Shaping a minibinder against a Flavobacteriaceae T9SS sorting domain protein

We began with a 76-residue minibinder, mostly helical, that laid a short strand and a helix against a T9SS type A sorting domain-containing protein from Flavobacteriaceae. Every structure and binding change here came from computer prediction, and none was measured in the lab.

The target sequence, possibly one domain of the protein: MKKILLIGFIISGFIGFCQQPDLLANTWYLQNVIINGANNSVPDNGEIGDNGDVYLNFLTPPYDFQTFACNGLSGSLSFNDVNSSFIVSDLGQTLASCAISANNDFEVLYFGLYWDNYSNPFTYNITSESNISTLIVTAVNGDQAIYGSARLHVEAFKMTDIKTYPNPVINELIVEKQNTTESLNLHVFNMNGQLIMSQSIHRKQMAINVSSLKSGVYFFVFEDTHSRKEIRKIIK

The starting binder: MEYINVKAFKEAKTKEEFLKEMPGYDENDPFAPIFIEAGEKSVKIKKKKGKKADLRELVKELKEKYQKKVKELEKQ

The binder's Ile4 and Val6 made backbone hydrogen bonds with the target's Gln93 and Leu91. Its Phe35, Leu62, Lys63 and Tyr66 gathered around the target's Leu95, a loop residue, while its fourth helix met a target helix bearing Glu107, Trp115 and Asp116. At each step, a script mutated the best design so far, the baseline.

The first step was F35I. Once this variant was adopted, the binder was predicted to bind far more loosely. Phe35, in the binder's third helix, had rested against the target's Leu95, and with isoleucine no reliable pose emerged. Perhaps the shorter, branched side chain could not replace the ring's broad surface.

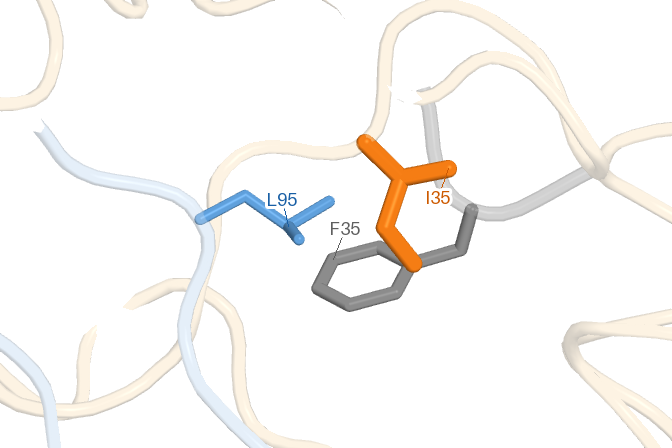
F35I beside the target's Leu95, with the old side chain gray, the new one orange and target residues blue. In every panel, a dashed line is a polar contact in that particular model; the text follows the consensus of the predictions, so the two can differ.

In the model, Y3H/Y66F appeared to leave the binder no better or worse at binding. On the binder's strand, His3 gave up tyrosine's hydrogen bond to the target's Ser74, but formed a backbone bond with Gln93 and touched Leu95. Phe66 met Leu95 as tyrosine had, so that contact needed no hydroxyl. We kept the starting design.

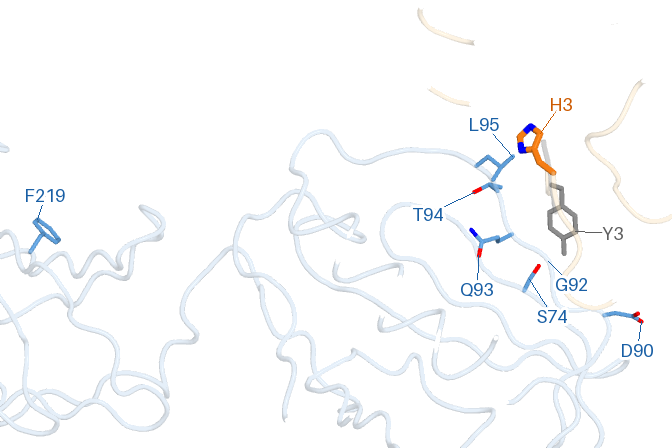
Y3H near the target's Ser74, Gly92, Gln93 and Leu95.

For Q67L, the predicted binding outlook was negative. Gln67, in the binder's fourth helix, had hydrogen-bonded to the backbone of the target's Leu95. A leucine side chain cannot do that, which may be why the model found no dependable pose.

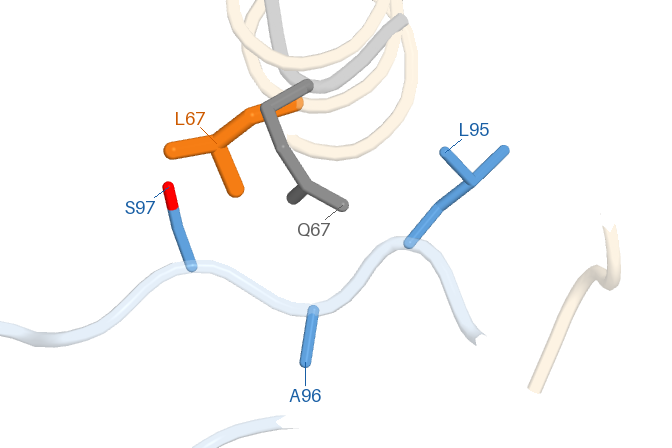
Q67L beside the target's Leu95, Ala96 and Ser97.

With E11V included, the binder was expected to fall far short of the baseline. Glu11, in the first helix, had only grazed the target's Tyr118, yet the variant could not be placed with confidence. So slight a contact did not explain the loss.

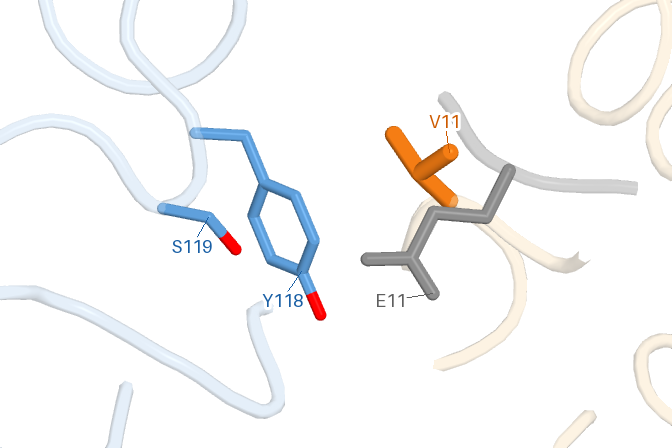
E11V near the target's Tyr118 and Ser119.

Introducing E2N/D54S raised predicted binding greatly. Both mutations lay in binder loops. Glu2 had simply leaned on the target's Leu95, whereas Asn2 made a backbone hydrogen bond with it. Asp54 had lacked a lasting partner, whereas Ser54 hydrogen-bonded to the target's Asp116. Nearby, the binder's Leu55 reached Trp115 and its Arg56 added a backbone bond to Asp116, although Ile4 lost its side-chain packing.

Shedding negative charge may have suited this acidic target, but neither mutation could be credited alone. The pair was carried forward as the new baseline.

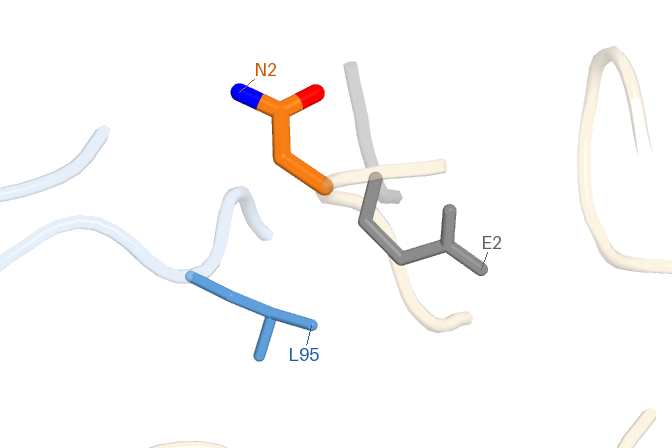
E2N beside the target's Leu95.

Once N5S was adopted, the modelled binder held the target more loosely. On the binder's strand, both asparagine and serine only brushed the target's Leu91 and Gly92. Elsewhere, Val6 lost the target's Asp90 and Arg56 lost its backbone bond to Asp116, suggesting an indirect effect on how the binder sat.

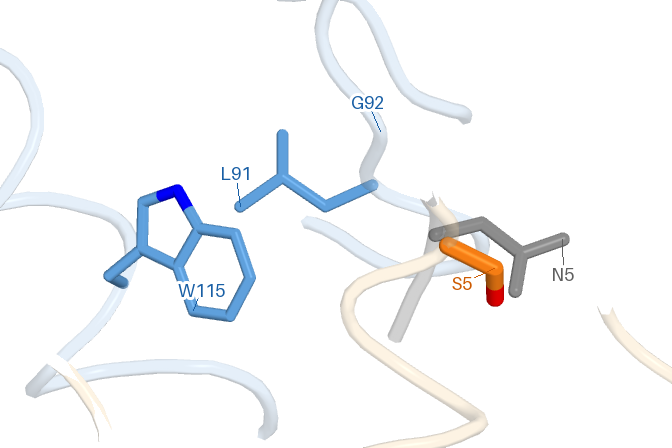
N5S near the target's Leu91, Gly92 and Trp115.

In the model, Y3R/F35Y appeared to leave the binder worse at binding. Arg3 kept tyrosine's contacts with the target's Gly92 and Gln93 and added hydrogen bonds to the target's Tyr63 and Ser74. But Tyr35 scarcely reached Leu95, and the binder's Asn2 and Leu62 lost their hold on it. The new polar contacts apparently did not make up for a looser grip on that leucine, whichever mutation caused it.

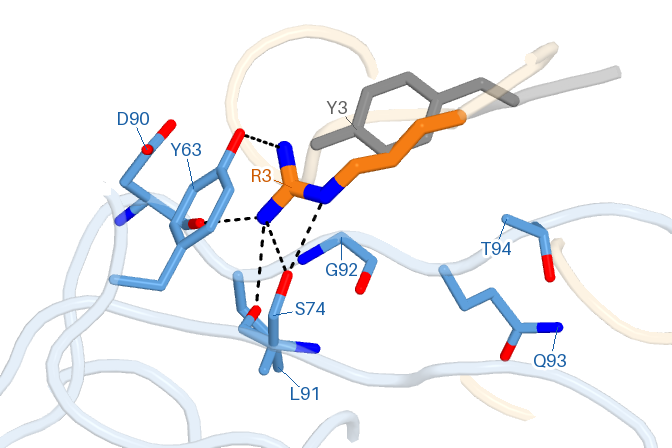
Y3R among the target's Tyr63, Ser74, Gly92 and Gln93.

For V6L/F35Y, the predicted outlook was strongly negative. Val6, in the binder's first helix, had nestled among the target's Asp90, Leu91, Trp115 and Tyr118, and Phe35 had touched Leu95. With both enlarged, no trustworthy pose remained. Crowding was plausible, but either mutation could have been responsible.

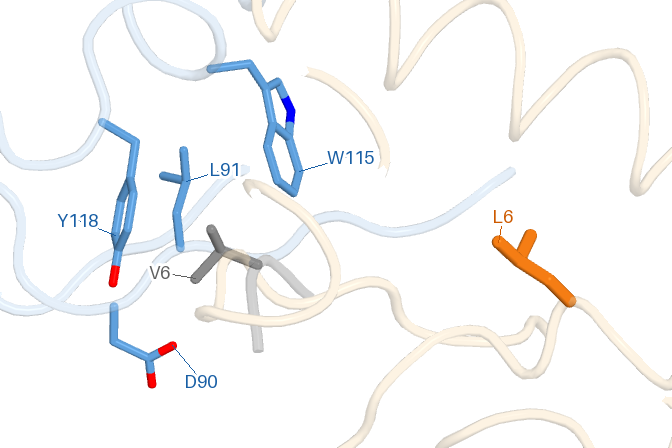
V6L laid onto the earlier design's pose, among the target's Asp90, Leu91, Trp115 and Tyr118.

Carrying L55F/Q67M, the binder was expected to underperform the baseline. In the fourth helix, Phe55 touched the target's Trp115 as leucine had, though neighboring Arg56 lost its backbone bond to Asp116. Met67 gave up glutamine's hydrogen bond to Leu95 and its contacts with Ala96 and Ser97. That echoed Q67L, although the ring at position 55 may have contributed too.

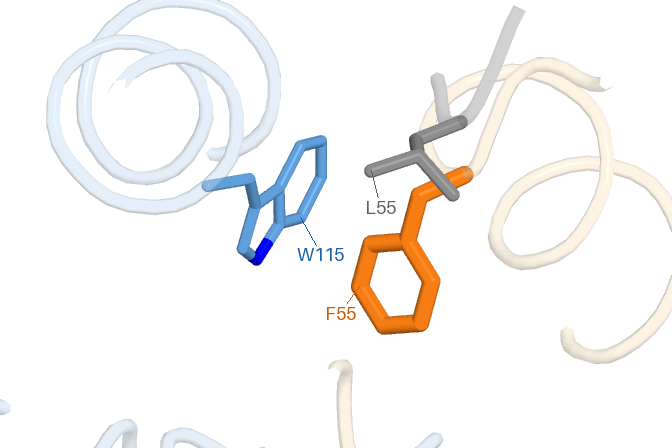
L55F beside the target's Trp115, with the old binder laid onto the new pose.

Introducing V59F/Q67Y lowered predicted binding sharply. Val59, in the fourth helix, had sat between the target's Gln93 and Trp115. Phe59 kept Gln93 but traded the tryptophan for Leu95, while Tyr67 touched only Ser97 and lacked glutamine's hydrogen bond. Two bulky rings may have unseated the helix, since the binder's Leu55 also left Trp115.

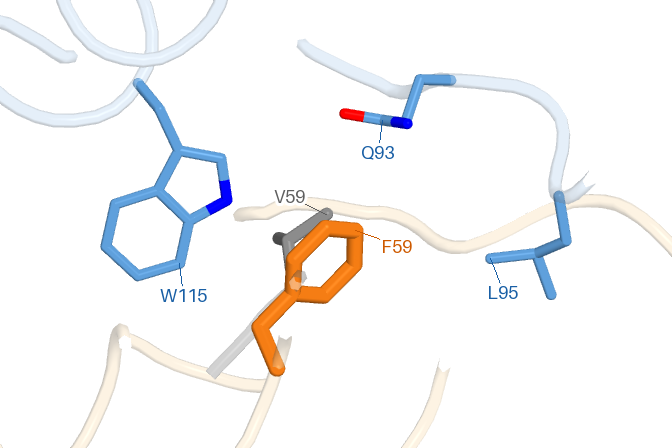
V59F among the target's Gln93, Leu95 and Trp115.

Once I4V was adopted, the binder was predicted to bind much as before. Val4 kept isoleucine's backbone hydrogen bond with the target's Gln93. Both residues are branched and favor strands, and that bond did not need the extra carbon. The baseline stayed unchanged.

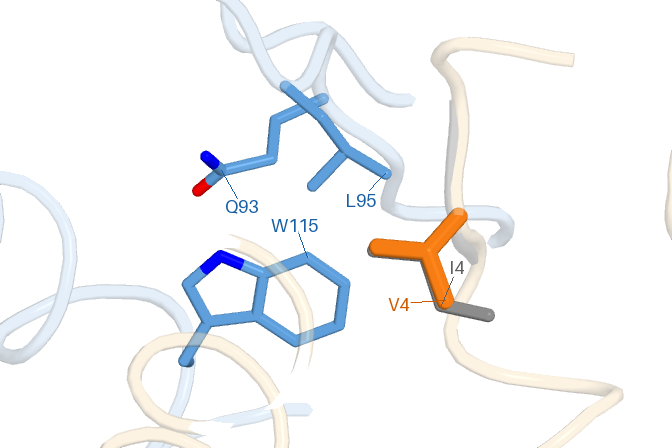
I4V near the target's Gln93, Leu95 and Trp115, with the old binder laid onto the new pose.

In the model, K63Q appeared to leave the binder far worse at binding. Lys63, in the fourth helix, had lain along the target's Leu95, hydrogen-bonded to Asn104 and formed a salt bridge with Glu107. Gln63 kept Leu95 but exchanged those polar partners for the backbone of Ala96. The shorter, neutral amide seemed a poor fit, though this step could not separate charge from shape.

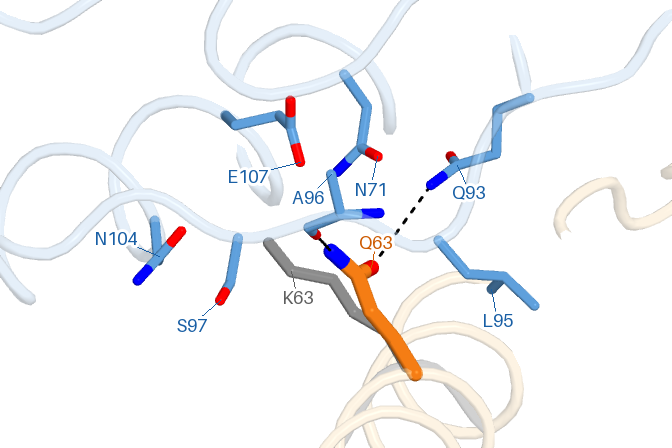
K63Q among the target's Leu95, Ala96, Asn104 and Glu107.

For V6A, the predicted outlook was positive. Ala6 kept the backbone hydrogen bond with the target's Leu91 and the contact with Tyr118, while shedding valine's packing against Asp90, Leu91 and Trp115. Why would less contact help? Possibly the space was tight and a methyl group fitted more comfortably. Alanine also suits a helix better than valine does. V6A joined E2N/D54S in the baseline.

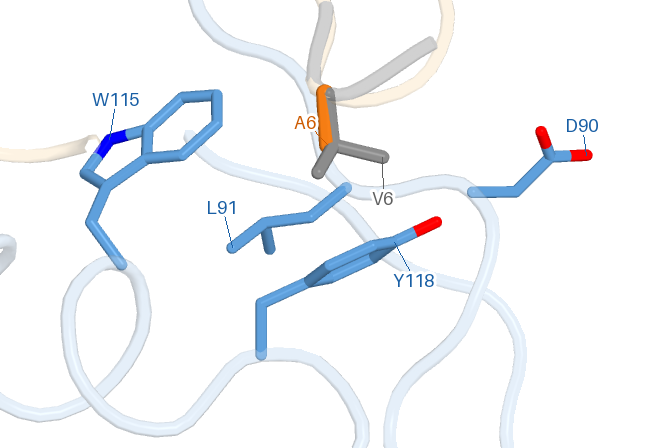
V6A among the target's Asp90, Leu91, Trp115 and Tyr118.

With N2L included, the binder was expected to trail the baseline by a wide margin. Asn2 had made a backbone hydrogen bond with the target's Leu95, whereas Leu2 only skimmed Thr94 and Leu95. Glutamate had lacked that bond too, so asparagine may favor the loop shape that allows it.

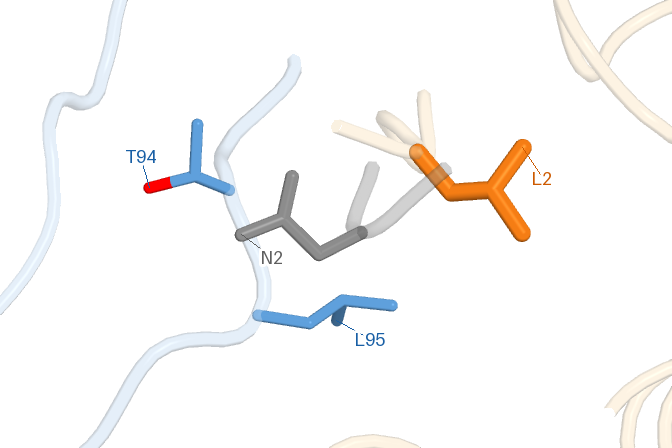
N2L beside the target's Thr94 and Leu95.

Introducing A6M lowered predicted binding steeply. Met6 kept the backbone bond with the target's Leu91 and pressed against Leu91 and Trp115, but lost alanine's contact with Tyr118. The binder's Leu55 also came away from Trp115 and Tyr118. Together with the valine, leucine and alanine variants, this suggested that position 6 had little room to spare.

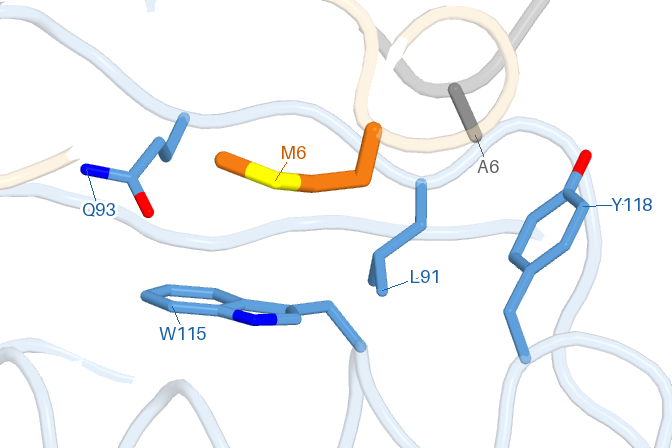
A6M among the target's Leu91, Gln93, Trp115 and Tyr118.

Once L55F was adopted, this time alone, the modelled binder held the target far more loosely. Leu55 had fitted against the target's Trp115 and Tyr118. Phe55 lost both and made only a backbone hydrogen bond to Asp116. Both designs with phenylalanine here fared poorly in the predictions, so leucine's smaller shape probably suited this aromatic patch better.

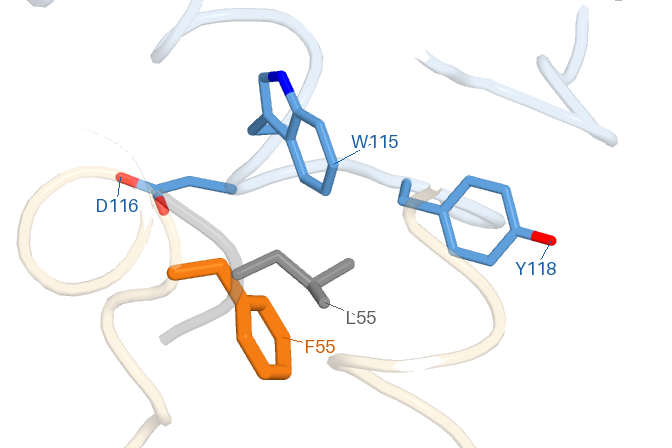
L55F near the target's Trp115, Asp116 and Tyr118.

In the model, L62Y/K63G appeared to leave the binder much worse at binding. Both original residues had touched the target's Leu95. Tyr62 made no lasting contact, while Gly63 hardly reached the leucine and could form no salt bridge with Glu107. Glycine may also have weakened the fourth helix, but the two mutations could not be disentangled.

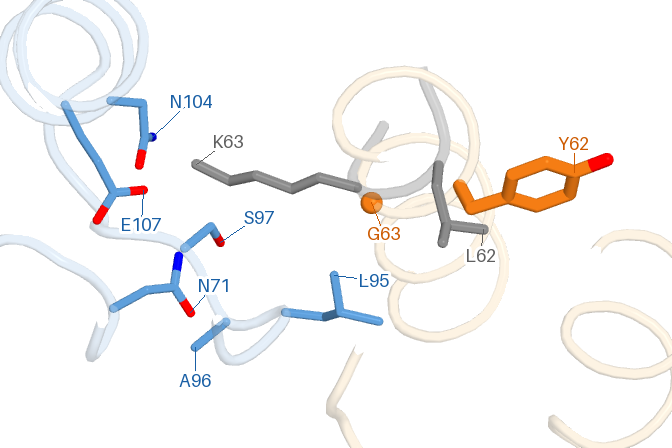
L62Y/K63G near the target's Leu95, Ala96 and Glu107.

For K10R/K63I, the predicted outlook was neutral. In the first helix, Arg10 lost lysine's contact with the target's Tyr118. Ile63 stayed against Leu95 but gave up the salt bridge with Glu107, so that bridge was not indispensable, at least in this pair. Perhaps lysine and isoleucine both offered Leu95 a better hydrophobic surface than glutamine or glycine did. The baseline was retained.

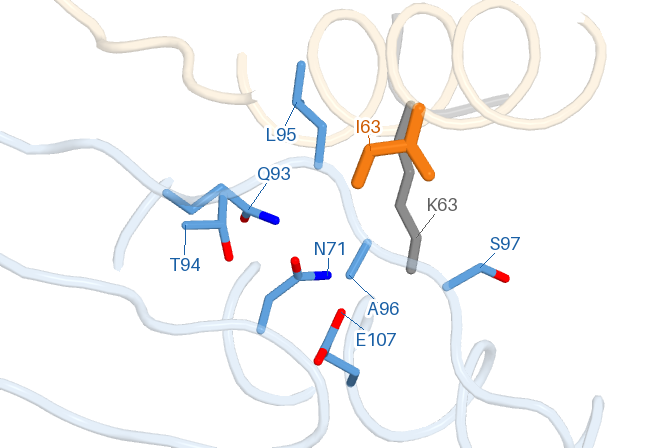
K63I among the target's Gln93, Leu95, Ala96 and Glu107.

The best design overall was therefore E2N/V6A/D54S, with a confidently modelled interface and far better predicted binding than the start.

Its sequence: MNYINAKAFKEAKTKEEFLKEMPGYDENDPFAPIFIEAGEKSVKIKKKKGKKASLRELVKELKEKYQKKVKELEKQ

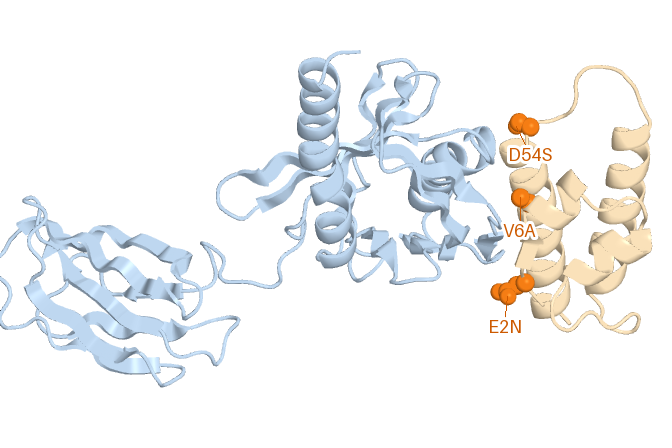
The whole final complex, with the target pale blue, the binder pale orange and the side chains that differ from the start as orange spheres.

So what did this target want? The predictions favored backbone hydrogen bonds from binder positions 2, 4 and 6 to the target's Leu95, Gln93 and Leu91. That meant asparagine at 2, isoleucine or valine at 4, and a small alanine at 6. They also favored hydrophobic cover for the target's Leu95, from the binder's Phe35, Leu62, an aromatic ring at 66 and lysine or possibly isoleucine at 63, with Gln67 bonding to that leucine's backbone.

Around the target's Trp115, the predictions favored the binder's modestly sized Leu55 and Val59, with Arg56 facing Asp116 and serine at 54, a change tested only alongside E2N. They argued against bulk at 6 and 55, leucine at 2, glutamine at 63, and replacing Phe35 or Gln67. Even the binder's lightly engaged Asn5 and Glu11 were better left alone. In these models, a side chain that fitted the space mattered more than one that added contacts.